Mutating an antibody Fv against a ChrR-like cupin domain

The target is the ChrR-like cupin domain-containing protein from Opitutales bacterium: MKILHKDESTGVVTVLRKFAAGSIIPAHTHPLANEWAYVLSGEWEESEKVYTQGTLFHAPKGERHGPHKANTEVISLTHFDGPLTVE

The starting Fv, with heavy (HC) and light (LC) chains each numbered sequentially: VH: EVQLVESGGGLVKPGGSLRLSCAASGFDIEFITMHWVRQAPGKGLEWVSSINAFYNIIYYADSVKGRFTISRDNSGNSLFLQMNSLRVEDTAVYYCARGLVNVMGDDDDEDENNWGQGTLVTVSS VL: QSVLTQTPSASGTPGQRVTISCSGSRSIIAYNNVYWFQQFPGAAPQLLIYRDNNRASGVPARFSGSKSDTSASLAISGLRSEDEAHYYCAALGDNLNSPVFGGGTKVTVL

In silico complex, binder last:
């Protein structure tokens, strides 16, 4: 994970993320933040759908999403519009 | 060289308080999720508390919620556990640890896991 | 209440293969990352396997991890006396910032 921007007063963060091939992010919610993730490279799978380069994934706050699997190494640009609390 | 050194353990009566410290070196505690894990004599590992790397968002096991407080001092590179209202069942070796699991999946050093040698807390009348 | 269940003990003679199991729901096993820790008597645990089947730095190749829908396994091939230890599986908890540990398996080398 590489932090590109962080506003400590609001918890807003923009990160460059790299997921090793075979990585799983278990199903979860983030009740305090909306997430936008742009796939820069690789294959990211959720619910038998595959997301590749150029896909913008949106996870609204409070909505359960995942599991996500990196079928290959995945690089994404991710923005959270608030603090990343996970449930 | 990464090192974690716990201190502050000892003998305390039920209802008492104790403050554990964990001095970290070889990495910046601010950028790593930190944990307290305990092990009662002859028993397995039990997670106690975690502090998230980005927001200082704090999680507690149900067994300690409301009694224990995790904190860290980034400038002093130290993690703390304030333990109040101690019970006999809190008797354990307490470890501080970094990187036990990695939910973000974006750390090339995902095998980066370090534990201190532990500090013994005995709660006995 | 543990969501990961391990057999409490396993044994073998030097050179044998020993397999340790860790059982749980599909959500904690199949749809999660599984980790294994080794703990020698009187010492802190050490990471052995991360993300199901990857060996931590310095871990010998005779240690391997695998999993199915509801079970994860740690195999020790070519068992050695120095492998006598407790082994714990772990997975991401509901908040994804806390580990859930199995109850541990004591491996005895006969």
């Amino acid at each position: 994970m590489k932090i590109l921007h962080k506003d400590e007063s609001t918890g807003v963060v923009t990160v460059l993320r790299k997921f090793a091939a075979g990585s799983i992010i278990p199903a979860h919610t983030h009740p305090l933040a909306n997430e936008w993730a742009y796939v820069l490279s690789g294959e990211w799978e959720e619910s038998e759908k595959v997301y590749t380069q150029g896909t913008l994934f949106h996870a609204p706050k409070g909505e359960r999403h995942g599991p996500h699997k990196a079928n290959t190494e995945v690089i994404s640009l991710t923005h959270f519009d608030g603090p990343l609390t996970v449930e | 060289e990464v090192q974690l050194v716990e201190s502050g353990g000892g003998l305390v009566k039920p209802g008492g308080s104790l403050r554990l410290s964990c001095a970290a070196s070889g990495f910046d505690i601010e950028f790593i999720t930190m944990h307290w894990v305990r092990q009662a004599p002859g028993k397995g590992l039990e997670w106690v508390s975690s502090i998230n790397a980005f927001y200082n968002i704090i999680y507690y096991a149900d067994s300690v919620k409301g009694r224990f407080t995790i904190s860290r001092d980034n400038s002093g590179n130290s993690l703390f556990l304030q333990m109040n209202s101690l019970r006999v069942e809190d008797t354990a070796v307490y470890y501080c640890a970094r990187g036990l699991v990695n939910v973000m999946g974006d750390d090339d050093d995902e095998d980066e896991n370090n534990w201190g040698q532990g500090t013994l807390v005995t709660v006995s009348s | 209440q543990s969501v990961l269940t391990q057999t409490p003990s396993a044994s073998g003679t030097p050179g044998q293969r020993v397999t340790i199991s860790c059982s749980g729901s599909r959500s904690i096993i199949a749809y999660n990352n599984v980790y294994w820790f080794q703990q020698f008597p009187g010492a802190a645990p050490q990471l052995l396997i991360y993300r199901d089947n990857n060996r931590a730095s310095g871990v010998p190749a005779r240690f391997s991890g695998s999993k199915s829908d509801t079970s994860a396994s740690l195999a020790i091939s070519g068992l050695r006396s120095e492998d006598e230890a407790h082994y714990y599986c772990a997975a991401l908890g509901d908040n994804l910032n806390s580990p859930v540990f199995g109850g541990g398996t004591k491996v005895t080398v006969l």

All structures here are predicted, and every binding outcome is computed from them rather than measured.

1. Problem: Does the variant with HC Y55N, Y59E and D107G plus LC N32D gain or lose affinity? Solution: It loses a great deal of predicted affinity. Originally, HC Y55 rests against target G11, V13 and L84 and hydrogen-bonds to the G11 backbone, while HC Y59 bonds to the target V86 backbone. HC D107 grazes target M1, and LC N32 lies against target P26. The variant cannot be placed reliably. Losing two aromatic rings is a plausible cause, though no mutation is isolated. The starting design remains the current lead.

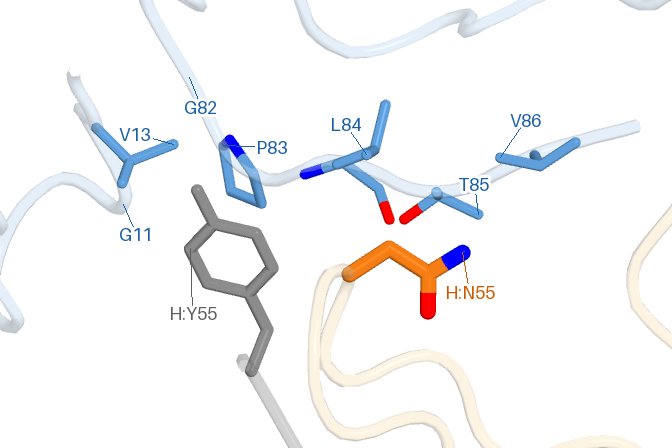
HC Y55N is overlaid on the earlier pose, with the old side chain gray, the new one orange and target residues, including G11, V13 and L84, blue. The close-ups each come from a single predicted structure, whose polar contacts are dashed; a bond that most other predictions lack is treated as absent in the text.

2. Problem: Is the variant with HC I57N and LC N32S worth synthesizing for tighter binding? Solution: No, it is predicted to bind worse. In the current lead, HC I57 sits against target T85 and LC N32 against target P26. The variant's position is uncertain, so its contacts are unknown. Either a polar replacement for isoleucine or a shorter side chain beside the proline could cost packing.

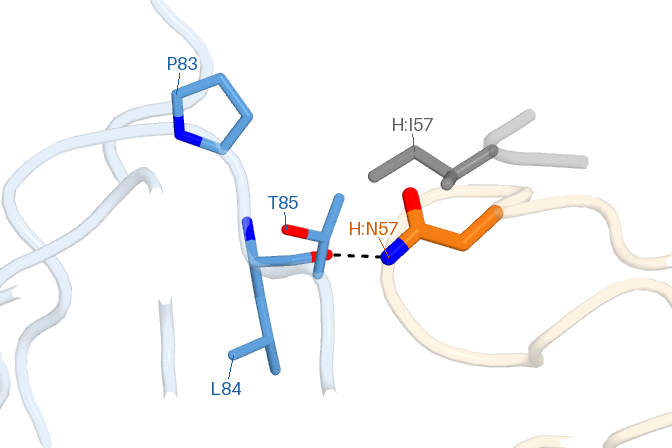
HC I57N is shown with target P83, L84 and T85.

3. Problem: Does the variant with LC N32T and L96P enhance binding? Solution: Yes, it enhances predicted binding and becomes the current lead. Locally, contact shrinks: LC T32 only brushes target I24 and P26, and LC P96 gives up the leucine's contacts with target P26, H28 and V86. However, the binder shifts. HC F31 meets target I3, HC Y55 reaches target M1, and HC D106 forms a salt bridge with target R17, while HC I57 leaves target T85. The benefit probably comes from this repositioning, which cannot be assigned to either mutation alone.

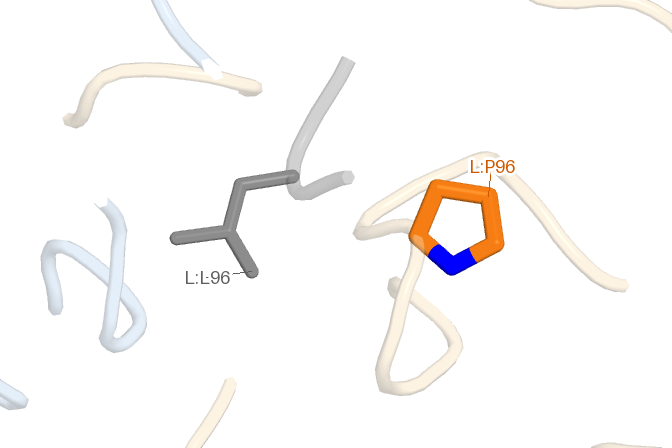
LC L96P is shown with the old binder laid onto the new pose and no target residue near enough to draw.

4. Problem: Is HC F54V tolerated without loss of affinity? Solution: Yes, and predicted affinity even improves, so V54 is carried forward. The phenylalanine touches target M1, I3 and L84. Valine keeps the first two and hydrogen-bonds through its backbone to target K6. The HC A53 backbone also bonds to that lysine, and HC Y55 gains contact with target F80 and a backbone-to-backbone bond with target L84. A smaller hydrophobic side chain seems to let this loop, CDR-H2, settle more closely.

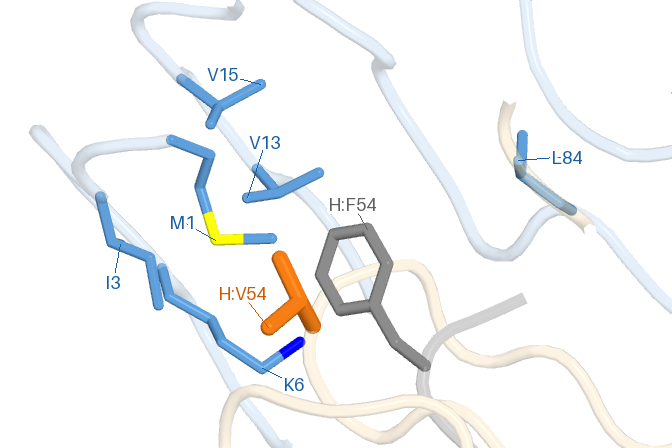
HC F54V is shown with target residues including M1, I3, K6 and L84.

5. Problem: HC I57T with LC L92F, N95S and N97D: keep or toss, binding-wise? Solution: Toss; predicted binding worsens sharply. In the current lead, HC I57 lies against target L84 and T85, LC L92 and N97 both meet target P26, and LC N95 skims target R64. No dependable binding position emerges for the variant. Added bulk and charge beside the proline could be responsible, as could reduced hydrophobic surface at HC 57.

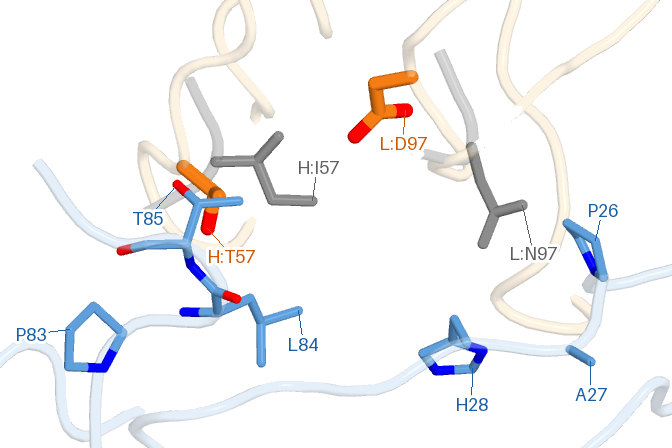
HC I57T and LC N97D are overlaid on the earlier pose, with target residues including P26, H28, L84 and T85.

6. Problem: Does HC N52G weaken or strengthen binding? Solution: It greatly weakens predicted binding. Neither asparagine nor glycine makes lasting contact with the target here, yet HC F31 loses target I3 and the HC A53 backbone loses its bond to target K6. HC E30 no longer sits near the like-charged target E8, but that does not compensate. The effect appears indirect, perhaps because glycine loosens the shape of CDR-H2.

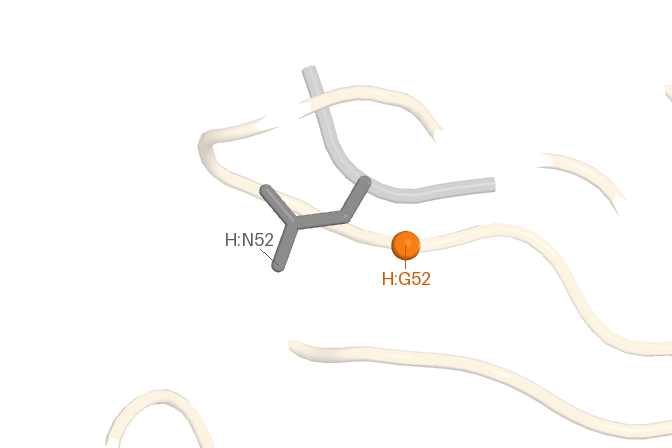
HC N52G is shown with no target residue close enough to draw.

7. Problem: Does the LC Y31K variant gain or lose affinity? Solution: Neither; predicted affinity is about the same, and the current lead stands. Tyrosine rests on target P67, whereas lysine only grazes target I24, P26 and P67. The ring's contact with the proline apparently contributes little.

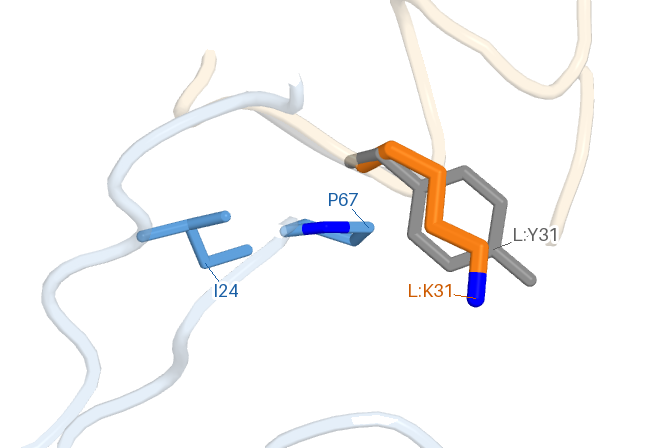
LC Y31K is shown with target I24 and P67.

8. Problem: Is the variant with HC F31D and A53Y plus LC Y31D and S98T worth synthesizing for tighter binding? Solution: Yes, it is predicted to bind better, and all four mutations enter the current lead. HC Y53 retains alanine's backbone bond to target K6, adds packing against target K6 and E8, and hydrogen-bonds to E8. HC D31 gives up target I3, LC D31 still meets target P67, and LC 98 has no lasting contact before or after. Elsewhere, HC I58 gains target E87, and HC E30 is no longer close to target E8. The new tyrosine is an appealing explanation, but its contribution is not isolated.

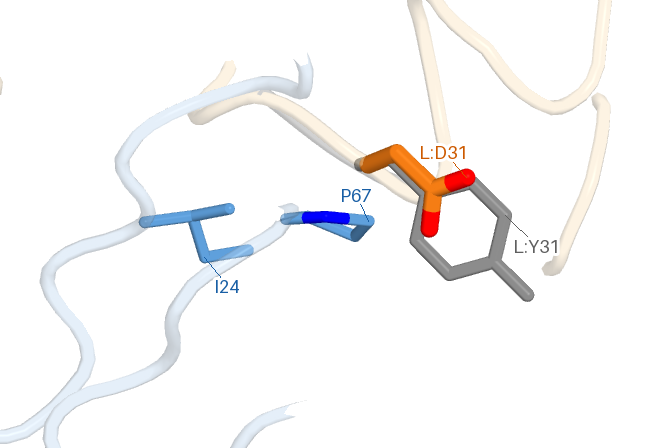
LC Y31D is shown with target I24 and P67.

9. Problem: Does the HC N56D variant enhance binding? Solution: No, it reduces predicted binding. Asparagine hydrogen-bonds to target K6 and the G11 backbone, touches target P83, and bonds through its own backbone to target T85. Aspartate trades this network for a salt bridge with target K6 and sits near the negative target E8. Neighboring HC I57 and I58 lose their hold on target T85, and HC I58 loses target E87. This site probably suits a neutral amide, which can donate hydrogen bonds as well as accept them.

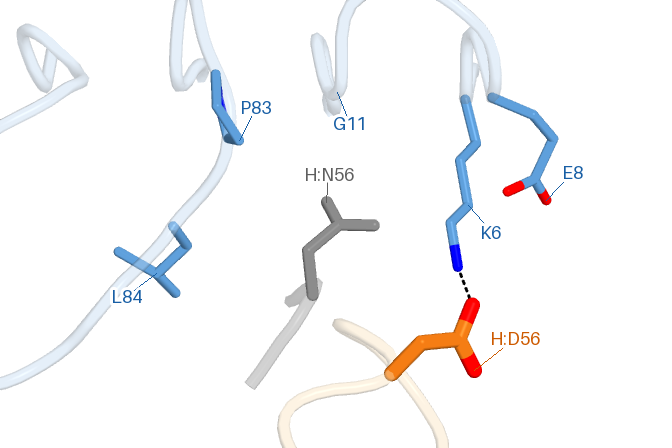
HC N56D is shown with target K6, E8, G11, P83 and L84.

10. Problem: Are HC N56D and E112K together tolerated without loss of affinity? Solution: No, much of the predicted affinity is lost. HC D56 keeps none of the asparagine's contacts and forms no salt bridge, while HC Y53 loses its bonds to target K6 and E8. HC 112 does not engage the target with either charge, so any added harm from the reversal is presumably indirect.

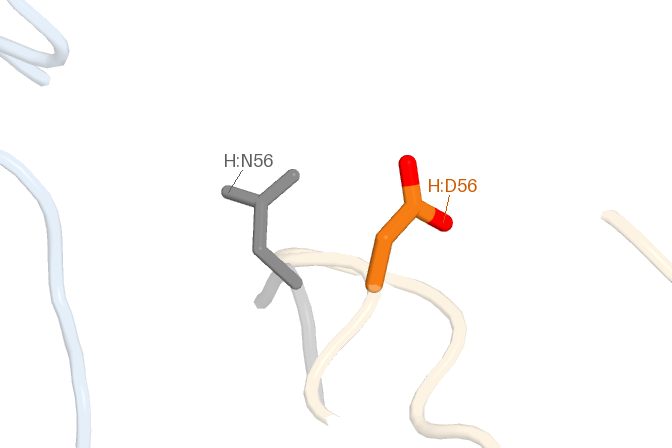
HC N56D is shown with the old binder laid onto the new pose and no target residue within drawing range.

11. Problem: HC N56D with LC P99I: keep or toss, binding-wise? Solution: Toss; modelled binding is far worse. Again HC 56 loses its whole network, and HC Y53 its bonds to target K6 and E8, while HC D106 picks up target M1. LC 99 makes no lasting target contact as proline or isoleucine. The drop exceeds that for HC N56D alone, suggesting that the proline has a structural role.

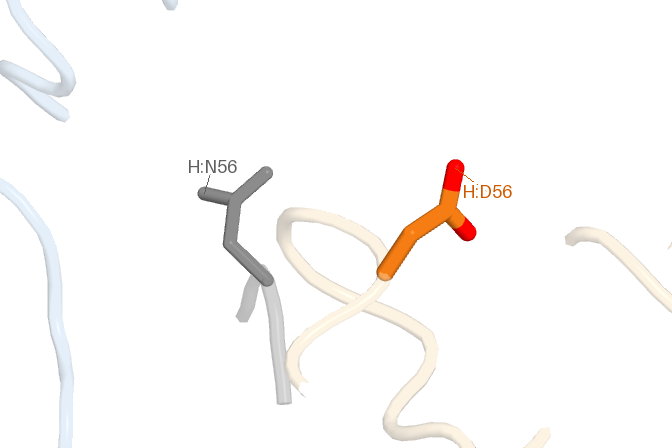
HC N56D appears with the old binder superimposed on the new pose and no target residue near enough to show.

12. Problem: Does combining HC Y53A and V54L with LC D31G and N33S weaken or strengthen binding? Solution: It greatly weakens predicted binding. HC A53 lacks the tyrosine's contacts with target K6 and E8. HC L54 keeps target M1 and K6 but loses I3. LC G31 only brushes target P67 and nearby residues, and LC S33 lacks the asparagine's bonds to the target G22 and I24 backbones. HC Y55 also loses target V15, F80 and its bond to R17, although HC Y59 gains target V86. Contacts erode on both chains, so the damage may well be shared.

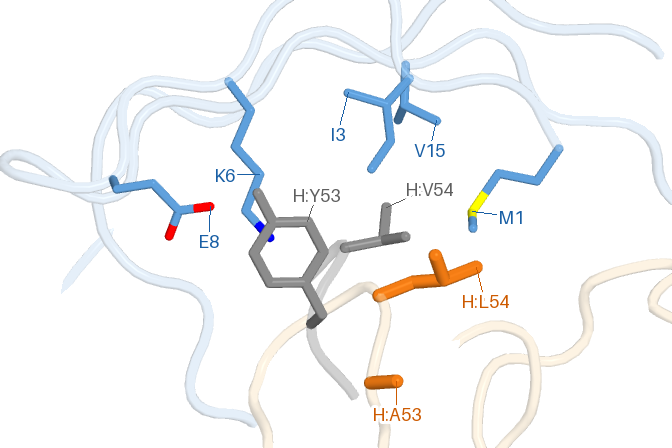
HC V54L and Y53A are shown with target M1, I3, K6, E8 and V15.

13. Problem: Does the LC P99I variant gain or lose affinity? Solution: It loses predicted affinity. Neither residue engages the target, but heavy-chain contacts rearrange. HC N56 loses its backbone bond to target T85, and HC I57 leaves target L84 and T85. New contacts from HC Y59 to target V86 and HC D108 to target M1 do not make up the difference. The rigid proline may help support CDR-H2 from across the two chains.

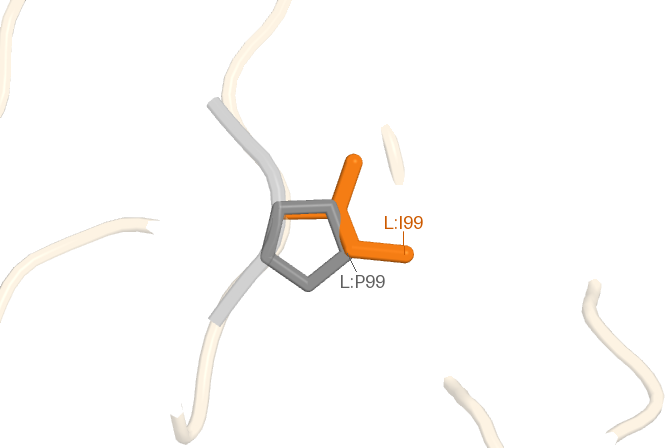
LC P99I is shown with no target residue close enough to draw.

14. Problem: Is the variant with HC Y53A, Y55W and Y59W plus LC D31E worth synthesizing for tighter binding? Solution: No, it is expected to bind worse. HC W55 keeps target V15, F80 and L84 and adds M1 and V13, but lacks the tyrosine's hydrogen bond to target R17. HC A53 loses target K6 and E8, HC W59 loses target T85, and LC E31 retains target P67. HC N56 also lets go of target K6, G11 and P83. Broader hydrophobic contact at one position apparently cannot offset losses along the loop.

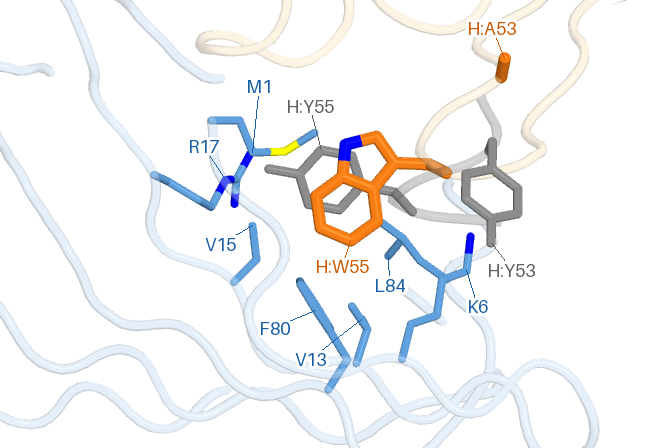
HC Y55W and Y53A are shown with target residues including K6, V15, R17, F80 and L84.

15. Problem: Does the variant with HC Y53I, I57L and D107G plus LC D31I enhance binding? Solution: No, it severely reduces predicted binding. In the current lead, HC Y53 engages target K6 and E8, HC I57 covers target L84 and T85, HC D107 pairs backbones with target K18, and LC D31 meets target P67. The variant has no trustworthy placement, so contacts cannot identify the cause. Removing the tyrosine's hydroxyl and making CDR-H3 more flexible are both candidates.

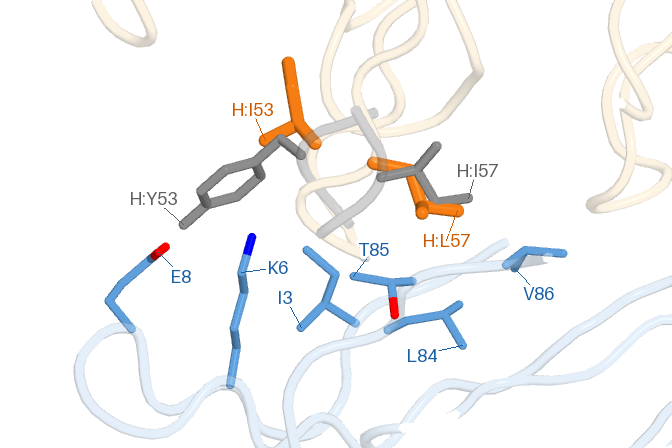
HC I57L and Y53I are shown with target residues including K6, E8, L84 and T85.

16. Problem: Is HC G105E tolerated without loss of affinity? Solution: No, predicted affinity falls. Glycine lightly touches target F19, S23 and I25. With glutamate, the binder shifts and this residue instead grazes target M1, R17 and H30. HC Y55 gains target V13 and HC M104 gains target H28, but HC Y53 loses its packing on target K6 and E8 and its bond to E8. The original arrangement may lack room for a long, charged side chain.

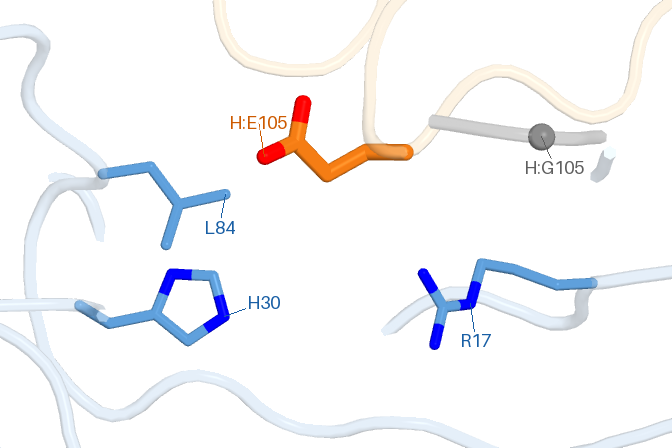
HC G105E is shown with target R17, H30 and L84, with the old binder laid onto the new pose.

17. Problem: HC N52G, now in a lead carrying HC Y53: keep or toss, binding-wise? Solution: Toss; predicted binding worsens. HC 52 again has no lasting target contact in either form. Its neighbor HC Y53 loses packing on target K6 and E8 and the E8 hydrogen bond, while HC Y55 gains target V13 and HC M104 gains target V86. Losses in two backgrounds support the inference that this asparagine positions the next residue.

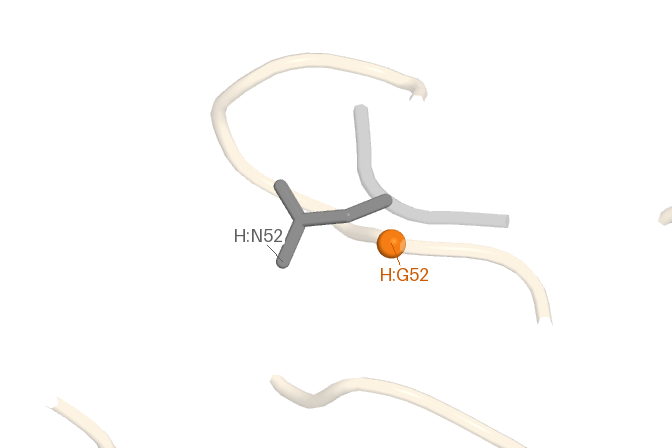
HC N52G appears with no target residue within drawing range.

18. Problem: Does LC N33L weaken or strengthen binding? Solution: It weakens predicted binding. Leucine preserves the packing against target S23 and I24, but its side chain cannot make asparagine's hydrogen bonds to the target G22 and I24 backbones. LC R51 also loses contact with target S23. Since the two side chains are similar in size, this stretch of backbone seems to need a polar partner.

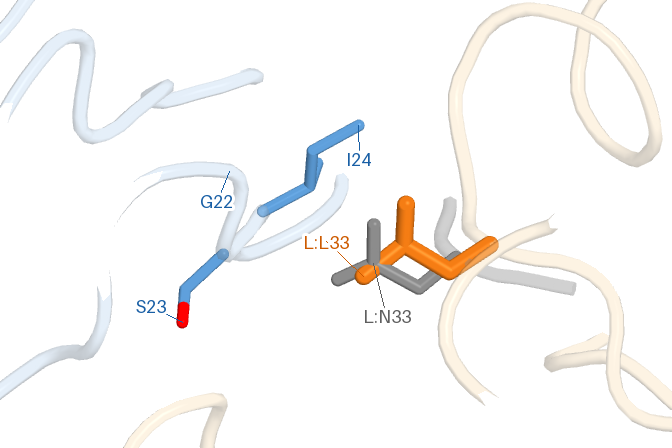
LC N33L is shown with target G22, S23 and I24.

The best design overall is variant 8, which carries HC F31D, A53Y and F54V with LC Y31D, N32T, L96P and S98T. It is predicted to bind far better than the starting Fv, and its interface is modelled with confidence.

Its sequence is: VH: EVQLVESGGGLVKPGGSLRLSCAASGFDIEDITMHWVRQAPGKGLEWVSSINYVYNIIYYADSVKGRFTISRDNSGNSLFLQMNSLRVEDTAVYYCARGLVNVMGDDDDEDENNWGQGTLVTVSS VL: QSVLTQTPSASGTPGQRVTISCSGSRSIIADTNVYWFQQFPGAAPQLLIYRDNNRASGVPARFSGSKSDTSASLAISGLRSEDEAHYYCAALGDNPNTPVFGGGTKVTVL

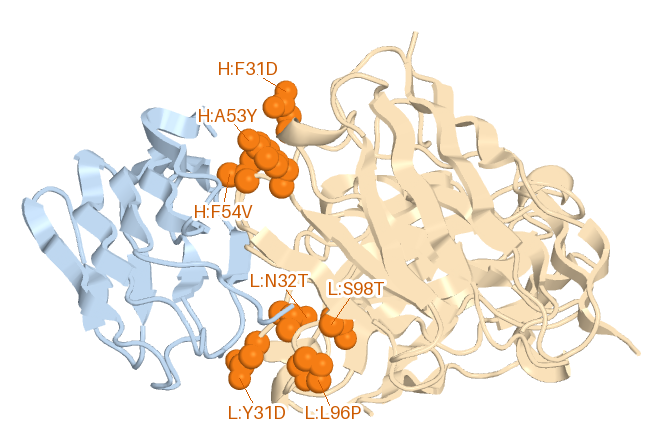
The final complex is shown with the target pale blue, the binder pale orange and the side chains that differ from the start as orange spheres.

Against this target, the predictions favor an interface centered on CDR-H2. The preferred loop has tyrosine at HC 53 against target K6 and E8, and a compact hydrophobic residue at HC 54 against target M1 and I3. Tyrosine at HC 55 covers target V15, F80 and L84 while bonding to R17. A neutral amide at HC 56 links target K6 and G11, and isoleucines at HC 57 and 58 follow target L84, T85 and E87. Single mutations support the choices at HC 54 and 56; the others rest on modelled contacts or combined mutations.

Around that core, HC D106 and LC D94 offer negative charges to target R17 and R64, respectively, and the HC M104 and D107 backbones bond to target R17 and K18. LC N33 supplies a polar partner for the target G22 and I24 backbones, LC R51 lies against target A20 and S23, and LC T32, L92 and N97 gather around target P26. LC 31 appears more permissive.

The predictions disfavor aspartate at HC 56, even with a salt bridge on offer, along with leucine at LC 33 and glutamate in place of HC G105. They also favor preserving HC N52 and LC P99, which make no lasting target contact but appear to hold the contacting residues in place.